Nanobody recognition of an acidic, helical site on an HxlR family regulator

A surface that mixes carboxylates with small nonpolar patches poses a problem for a binder: it must cover the hydrocarbon without stripping water from charges it cannot pair. The site considered here, on an HxlR family transcriptional regulator from Halobacteria, is such a surface, built mostly from helices. All structures and changes in binding below come from computer prediction, and none is a laboratory measurement.

Target: MAETPDSATETADSSSPGHDCLCPLGGVMDLLSRRYAMQLVCVVDAIGPARYGDIEATFEEVSSSTLSTRLEELVDAGILSREQYDEIPPRVEYELTETGEELGERLEPLLRWAEEIDETELATGQSKER

Starting nanobody: QVQLQESGGGLVQAGGSLRLSCVASGRISSNTLFVWFRQAPGKERKFVAAIYKGLKMYAESVKGRFTISRDNAKNTVHLQMNSLKPEDTAVYYCHSRGRGPPDGYWGKGTQVTVSS

Numbering runs sequentially along each chain, without an antibody scheme. Initially, the nanobody's CDR2 lies across target C42, D45 and A46, CDR3 reaches I47 and E101, and framework F47 meets target T58 and E60. Each step mutates the best nanobody so far, called the reference, and is compared with it.

Step 1. K53S lowers predicted affinity. In CDR2, K53 forms a salt bridge with target D45 and rests against E108. Serine is too short and lacks the charge to do the same, which may explain the loss, although the variant has no reliable placement to inspect. The reference stands.

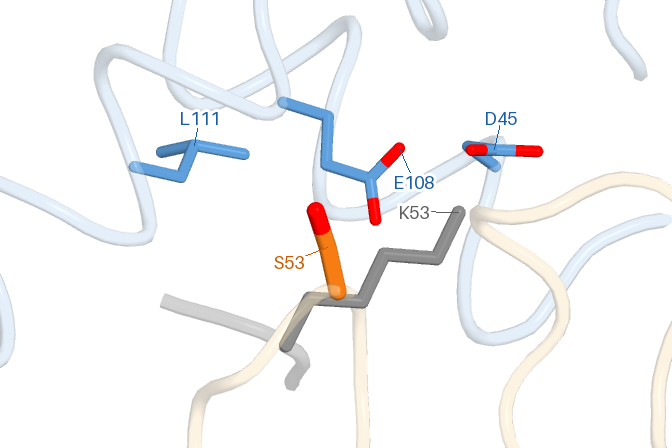
K53S beside target D45, E108 and L111, with the old side chain gray, the new one orange and target residues blue. Only one of the repeated predictions is pictured each time, with dashes for its possible hydrogen bonds; the discussion ignores those that don't recur across predictions.

Step 2. With G54L/L55I/G98Y, the modelled interaction gets weaker. Beforehand, CDR2 G54 grazes target L111, R112 and E115, L55 lies against Q39 and C42, and CDR3 G98 skims A46. Added bulk could crowd these places, but the new complex is too uncertain to single out a mutation. None is kept.

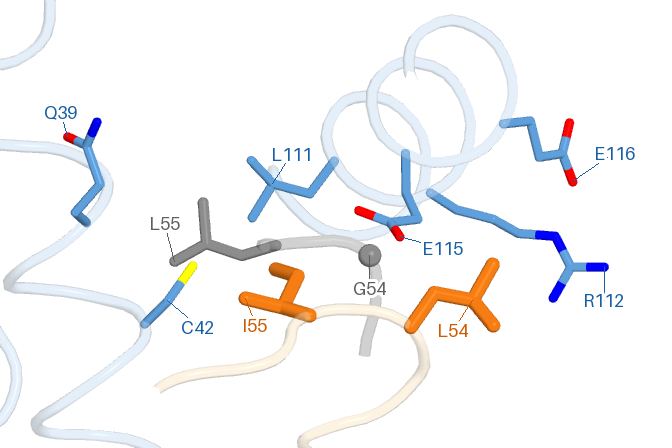
G54L and L55I near target Q39, C42, L111, R112, E115 and E116.

Step 3. G98D has a positive predicted effect. The CDR3 glycine only brushes target A46, and aspartate brushes A46 and I47 without forming a salt bridge. Such light contacts do not explain the gain; an influence on loop shape is one possibility. This variant becomes the reference.

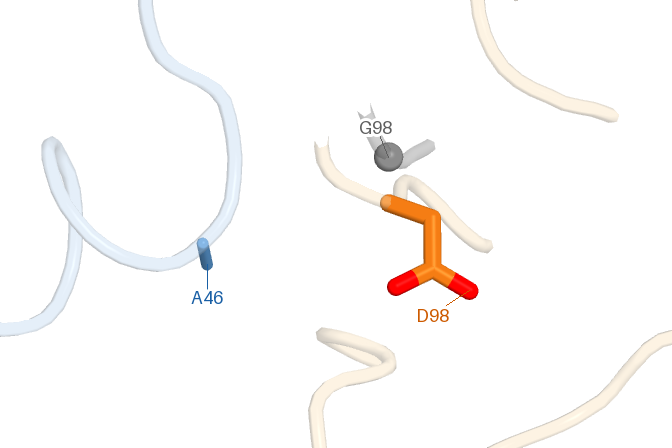
G98D next to target A46.

Step 4. For G100L, predicted affinity falls. Neither residue holds a lasting contact from this CDR3 position. Elsewhere, binder L55 trades target Q39 for L111, binder F47 loses its backbone hydrogen bond to target E60, and binder K53 loses a salt bridge to E108. Leucine may shift the whole fit by restricting the loop. Glycine stays.

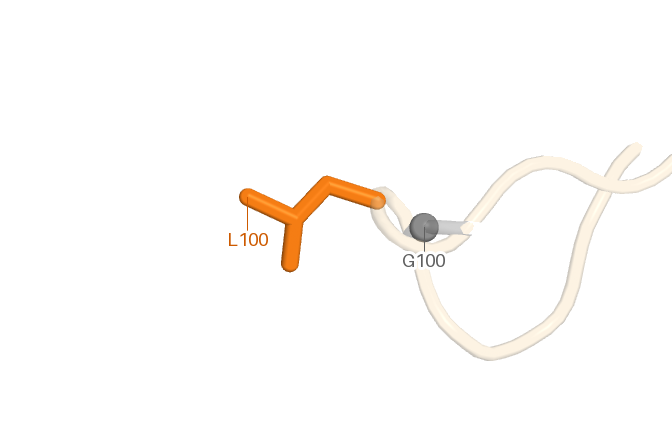
G100L, with no target residue close enough to draw.

Step 5. Y52W/G54A/R99S makes the modelled interaction much weaker. In the reference, CDR2 Y52 covers target C42, D45 and A46 and hydrogen-bonds to D45, while G54 lies lightly against the L111 helix. CDR3 R99 pairs with target D45 and E101. The variant cannot be placed with confidence, and the three effects are inseparable here. It is discarded.

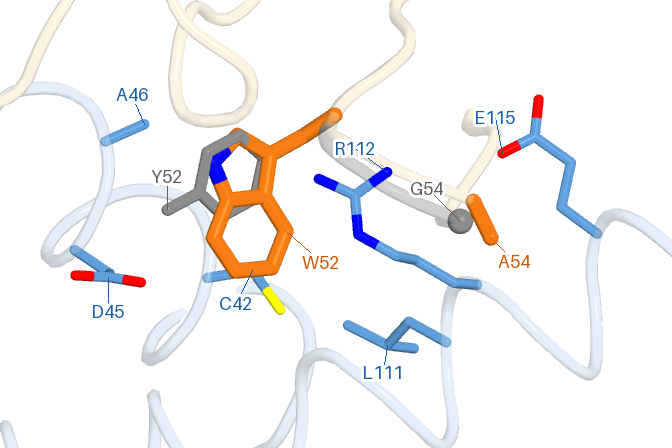
Y52W and G54A laid onto the earlier pose, with target C42, D45, A46, L111, R112 and E115.

Step 6. G54A alone raises predicted affinity. Where glycine hardly reaches target L111, R112 and E115, alanine settles against L111 and R112. Its methyl group probably fills a small gap beside the helix. The mutation joins the reference, showing that an unfavorable combination like step 5 can conceal a useful change.

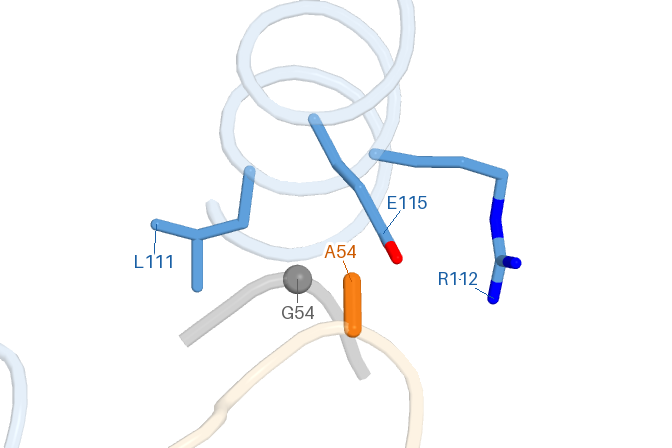
G54A facing target L111, R112 and E115.

Step 7. The predicted effect of Y52L/R97K/R99N is strongly negative. L52 retains nonpolar contact with target C42 and A46 and adds V43, but cannot hydrogen-bond to D45. In CDR3, K97 preserves arginine's contact with target I47 and salt bridge to D54. N99 keeps a backbone hydrogen bond to target A46 but gives up the D45 salt bridge, which binder K53 also loses. Leaving D45 without these partners is a plausible cause, though no single mutation can be blamed. The reference is unchanged.

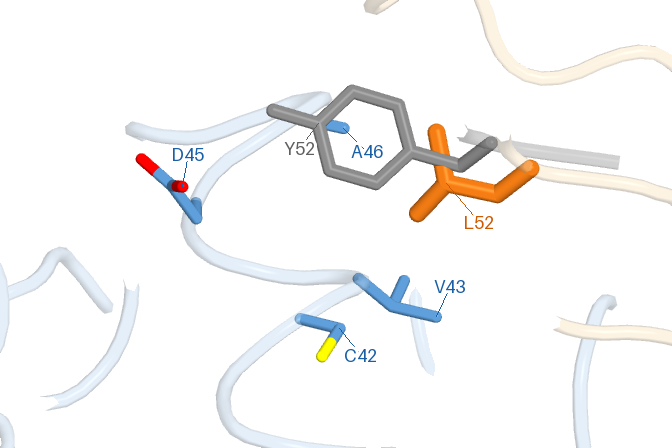
Y52L among target C42, V43, D45 and A46.

Step 8. With Y52W alone, predicted affinity falls sharply. Tyrosine offers a ring to target C42 and A46 and a hydroxyl to D45. Tryptophan is wider and puts its hydrogen-bond donor elsewhere, so it probably cannot do both jobs; no dependable binding geometry emerges. This mutation could by itself account for step 5. Y52 is retained.

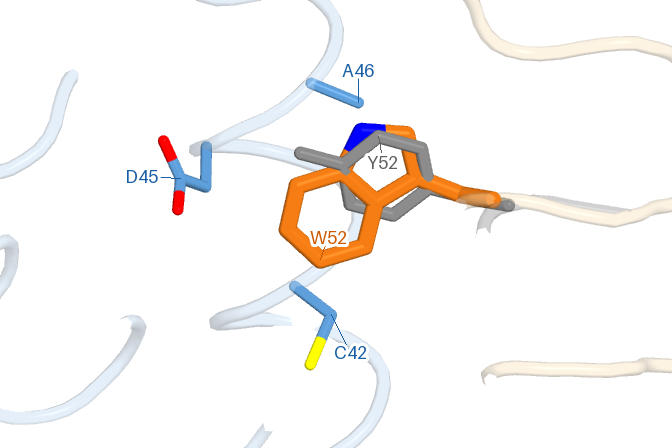
Y52W beside target C42, D45 and A46.

Step 9. D98Y greatly weakens the modelled interaction. Aspartate's faint contacts with target A46 and I47 disappear, tyrosine finds no steady replacement, and binder F47 loses its backbone hydrogen bond to target E60. The local contacts seem too slight to explain this, so the large ring may act by rearranging CDR3. D98 remains.

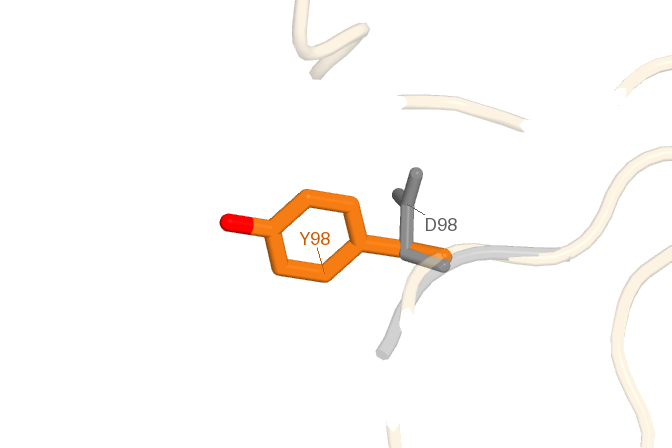
D98Y with the old binder laid onto the new pose, and no target residue close enough to draw.

Step 10. L55I brings a large fall in predicted affinity. Isoleucine keeps leucine's contact with target C42 and adds L111, while binder M57 also reaches C42. These contacts do not explain the result. Branching next to the backbone may suit this CDR2 position poorly, and leucine is kept.

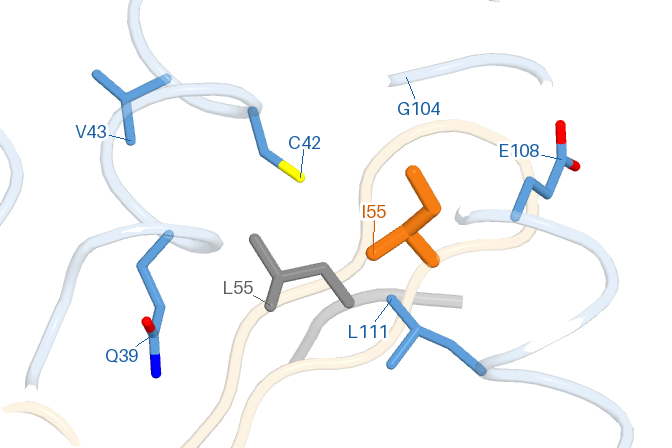
L55I amid target Q39, C42, V43, G104, E108 and L111.

Step 11. L33W has a strongly negative predicted effect. From CDR1, leucine sits against the nonpolar target residues A46 and I47. The bulky indole may exceed the available room, although the variant's position is too uncertain to confirm a clash. It is not carried forward.

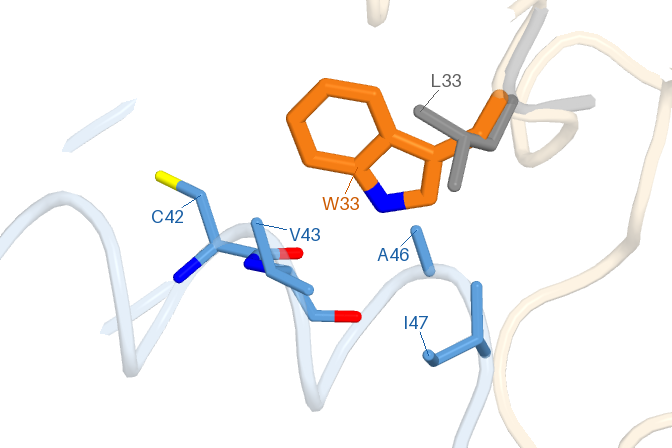
L33W laid onto the earlier pose, near target V43, A46, I47 and C42.

Step 12. After L55N/R97L/D98S, the modelled interaction is far weaker. The set puts a polar amide where L55 meets target C42, removes the charge that R97 pairs with target D54, and replaces the aspartate gained in step 3. Without a trustworthy complex, their shares of the loss are unknown. The reference stands.

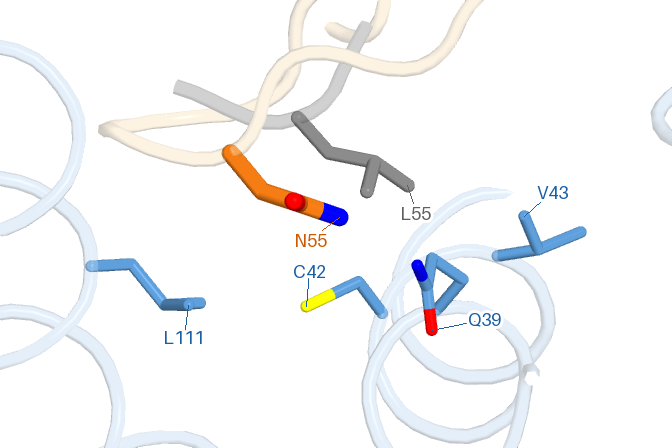
L55N near target Q39, C42, V43 and L111.

Step 13. A54R causes a steep drop in predicted affinity. Arginine might seem suited to an acidic target, but alanine sits directly against target L111 and the positively charged R112. No convincing arrangement is found for the variant. Crowding would fit both this result and step 2, which includes leucine here, and charge repulsion may add to it. A54 stays.

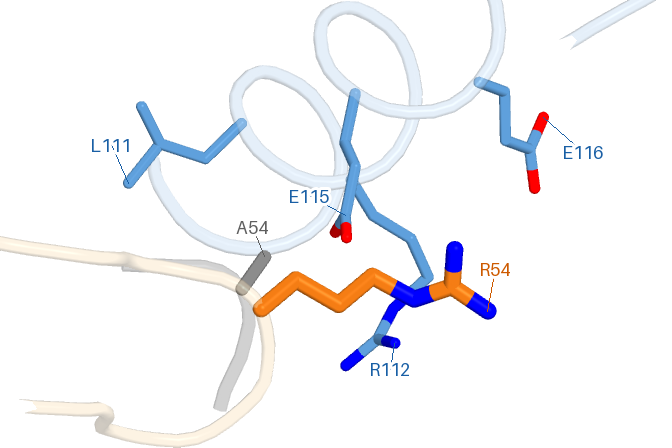
A54R laid onto the earlier pose, beside target L111, R112, E115 and E116.

Step 14. R99K leaves predicted affinity essentially unchanged. Arginine has a salt bridge to target D45 and a backbone hydrogen bond to A46, whereas lysine only skirts D45, A46 and G48. That particular salt bridge therefore appears dispensable, at least while a positive charge remains nearby. The reference keeps arginine.

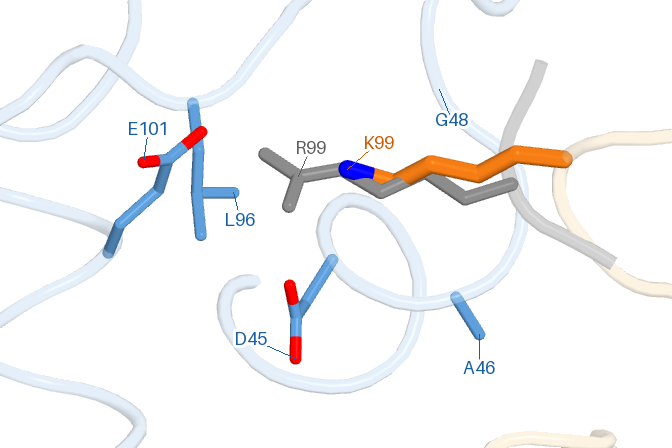
R99K near target D45, A46, G48, L96 and E101.

Step 15. With L33F, the modelled interaction gets stronger. Phenylalanine meets the same target residues as leucine, A46 and I47. Its flat ring presumably covers them more fully while fitting a space too tight for tryptophan. This variant becomes the reference.

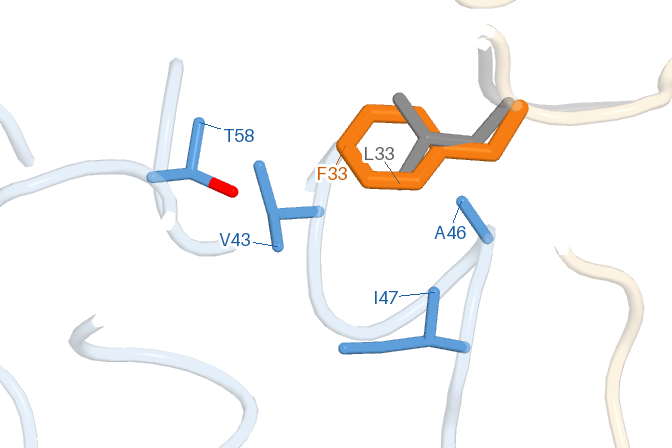
L33F beside target V43, A46, I47 and T58.

Step 16. K56R/R97S/P101N raises predicted affinity. In CDR2, R56 preserves lysine's close contact and salt bridge with target E115. In CDR3, S97 touches target I47 more lightly than arginine does, and N101 just reaches it, unlike proline. Binder F33 gains contact with target V43, binder V35 meets T58, and the backbone of binder G100 hydrogen-bonds to that of I47. CDR3 may be settling closer, but the gain belongs to the set as a whole, and all three mutations are kept.

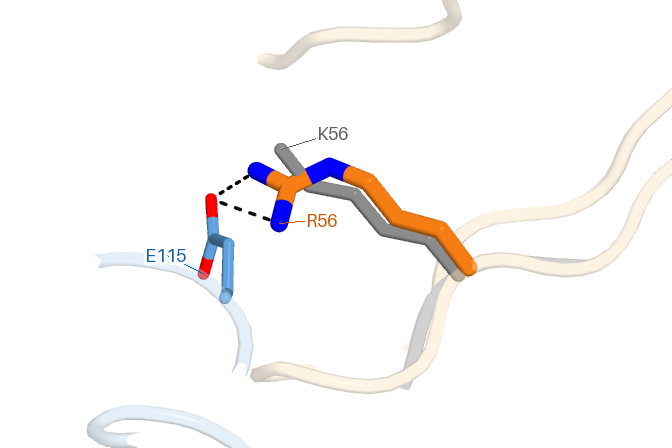
K56R alongside target E115.

The best design overall carries L33F/G54A/K56R/R97S/G98D/P101N. It has a confidently modelled interface and much higher predicted affinity than the starting nanobody.

Final nanobody: QVQLQESGGGLVQAGGSLRLSCVASGRISSNTFFVWFRQAPGKERKFVAAIYKALRMYAESVKGRFTISRDNAKNTVHLQMNSLKPEDTAVYYCHSSDRGNPDGYWGKGTQVTVSS

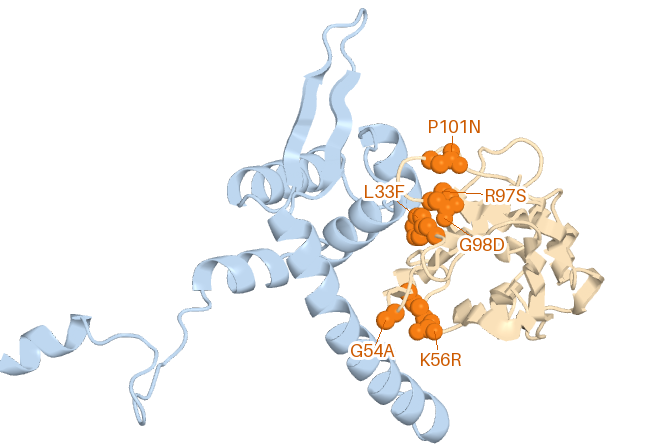
The final complex, with the target pale blue, the binder pale orange and side chains that differ from the start as orange spheres.

For this target, the predictions favor closely sized nonpolar groups bordered by partners for its carboxylates. Phenylalanine at binder position 33 covers target V43, A46, I47 and T58. Leucine at 55 meets target C42, and alanine at 54 fits against L111 and R112. Binder Y52 and K53 supply a hydroxyl and a positive charge to target D45, while basic residues at 56 and 99 face E115 and E101 in the final model.

In CDR3, the predictions favor aspartate at 98, for reasons the contacts leave open, and glycine at 100, whose backbone bonds to target I47 and G48. Binder F47 and M57 complete the interface around target T58, though neither is varied here.

The choices to avoid, on these predictions, are tryptophan at 33 or 52, arginine at 54, isoleucine at 55, tyrosine at 98, leucine at 100, and changes that leave target D45 short of polar partners.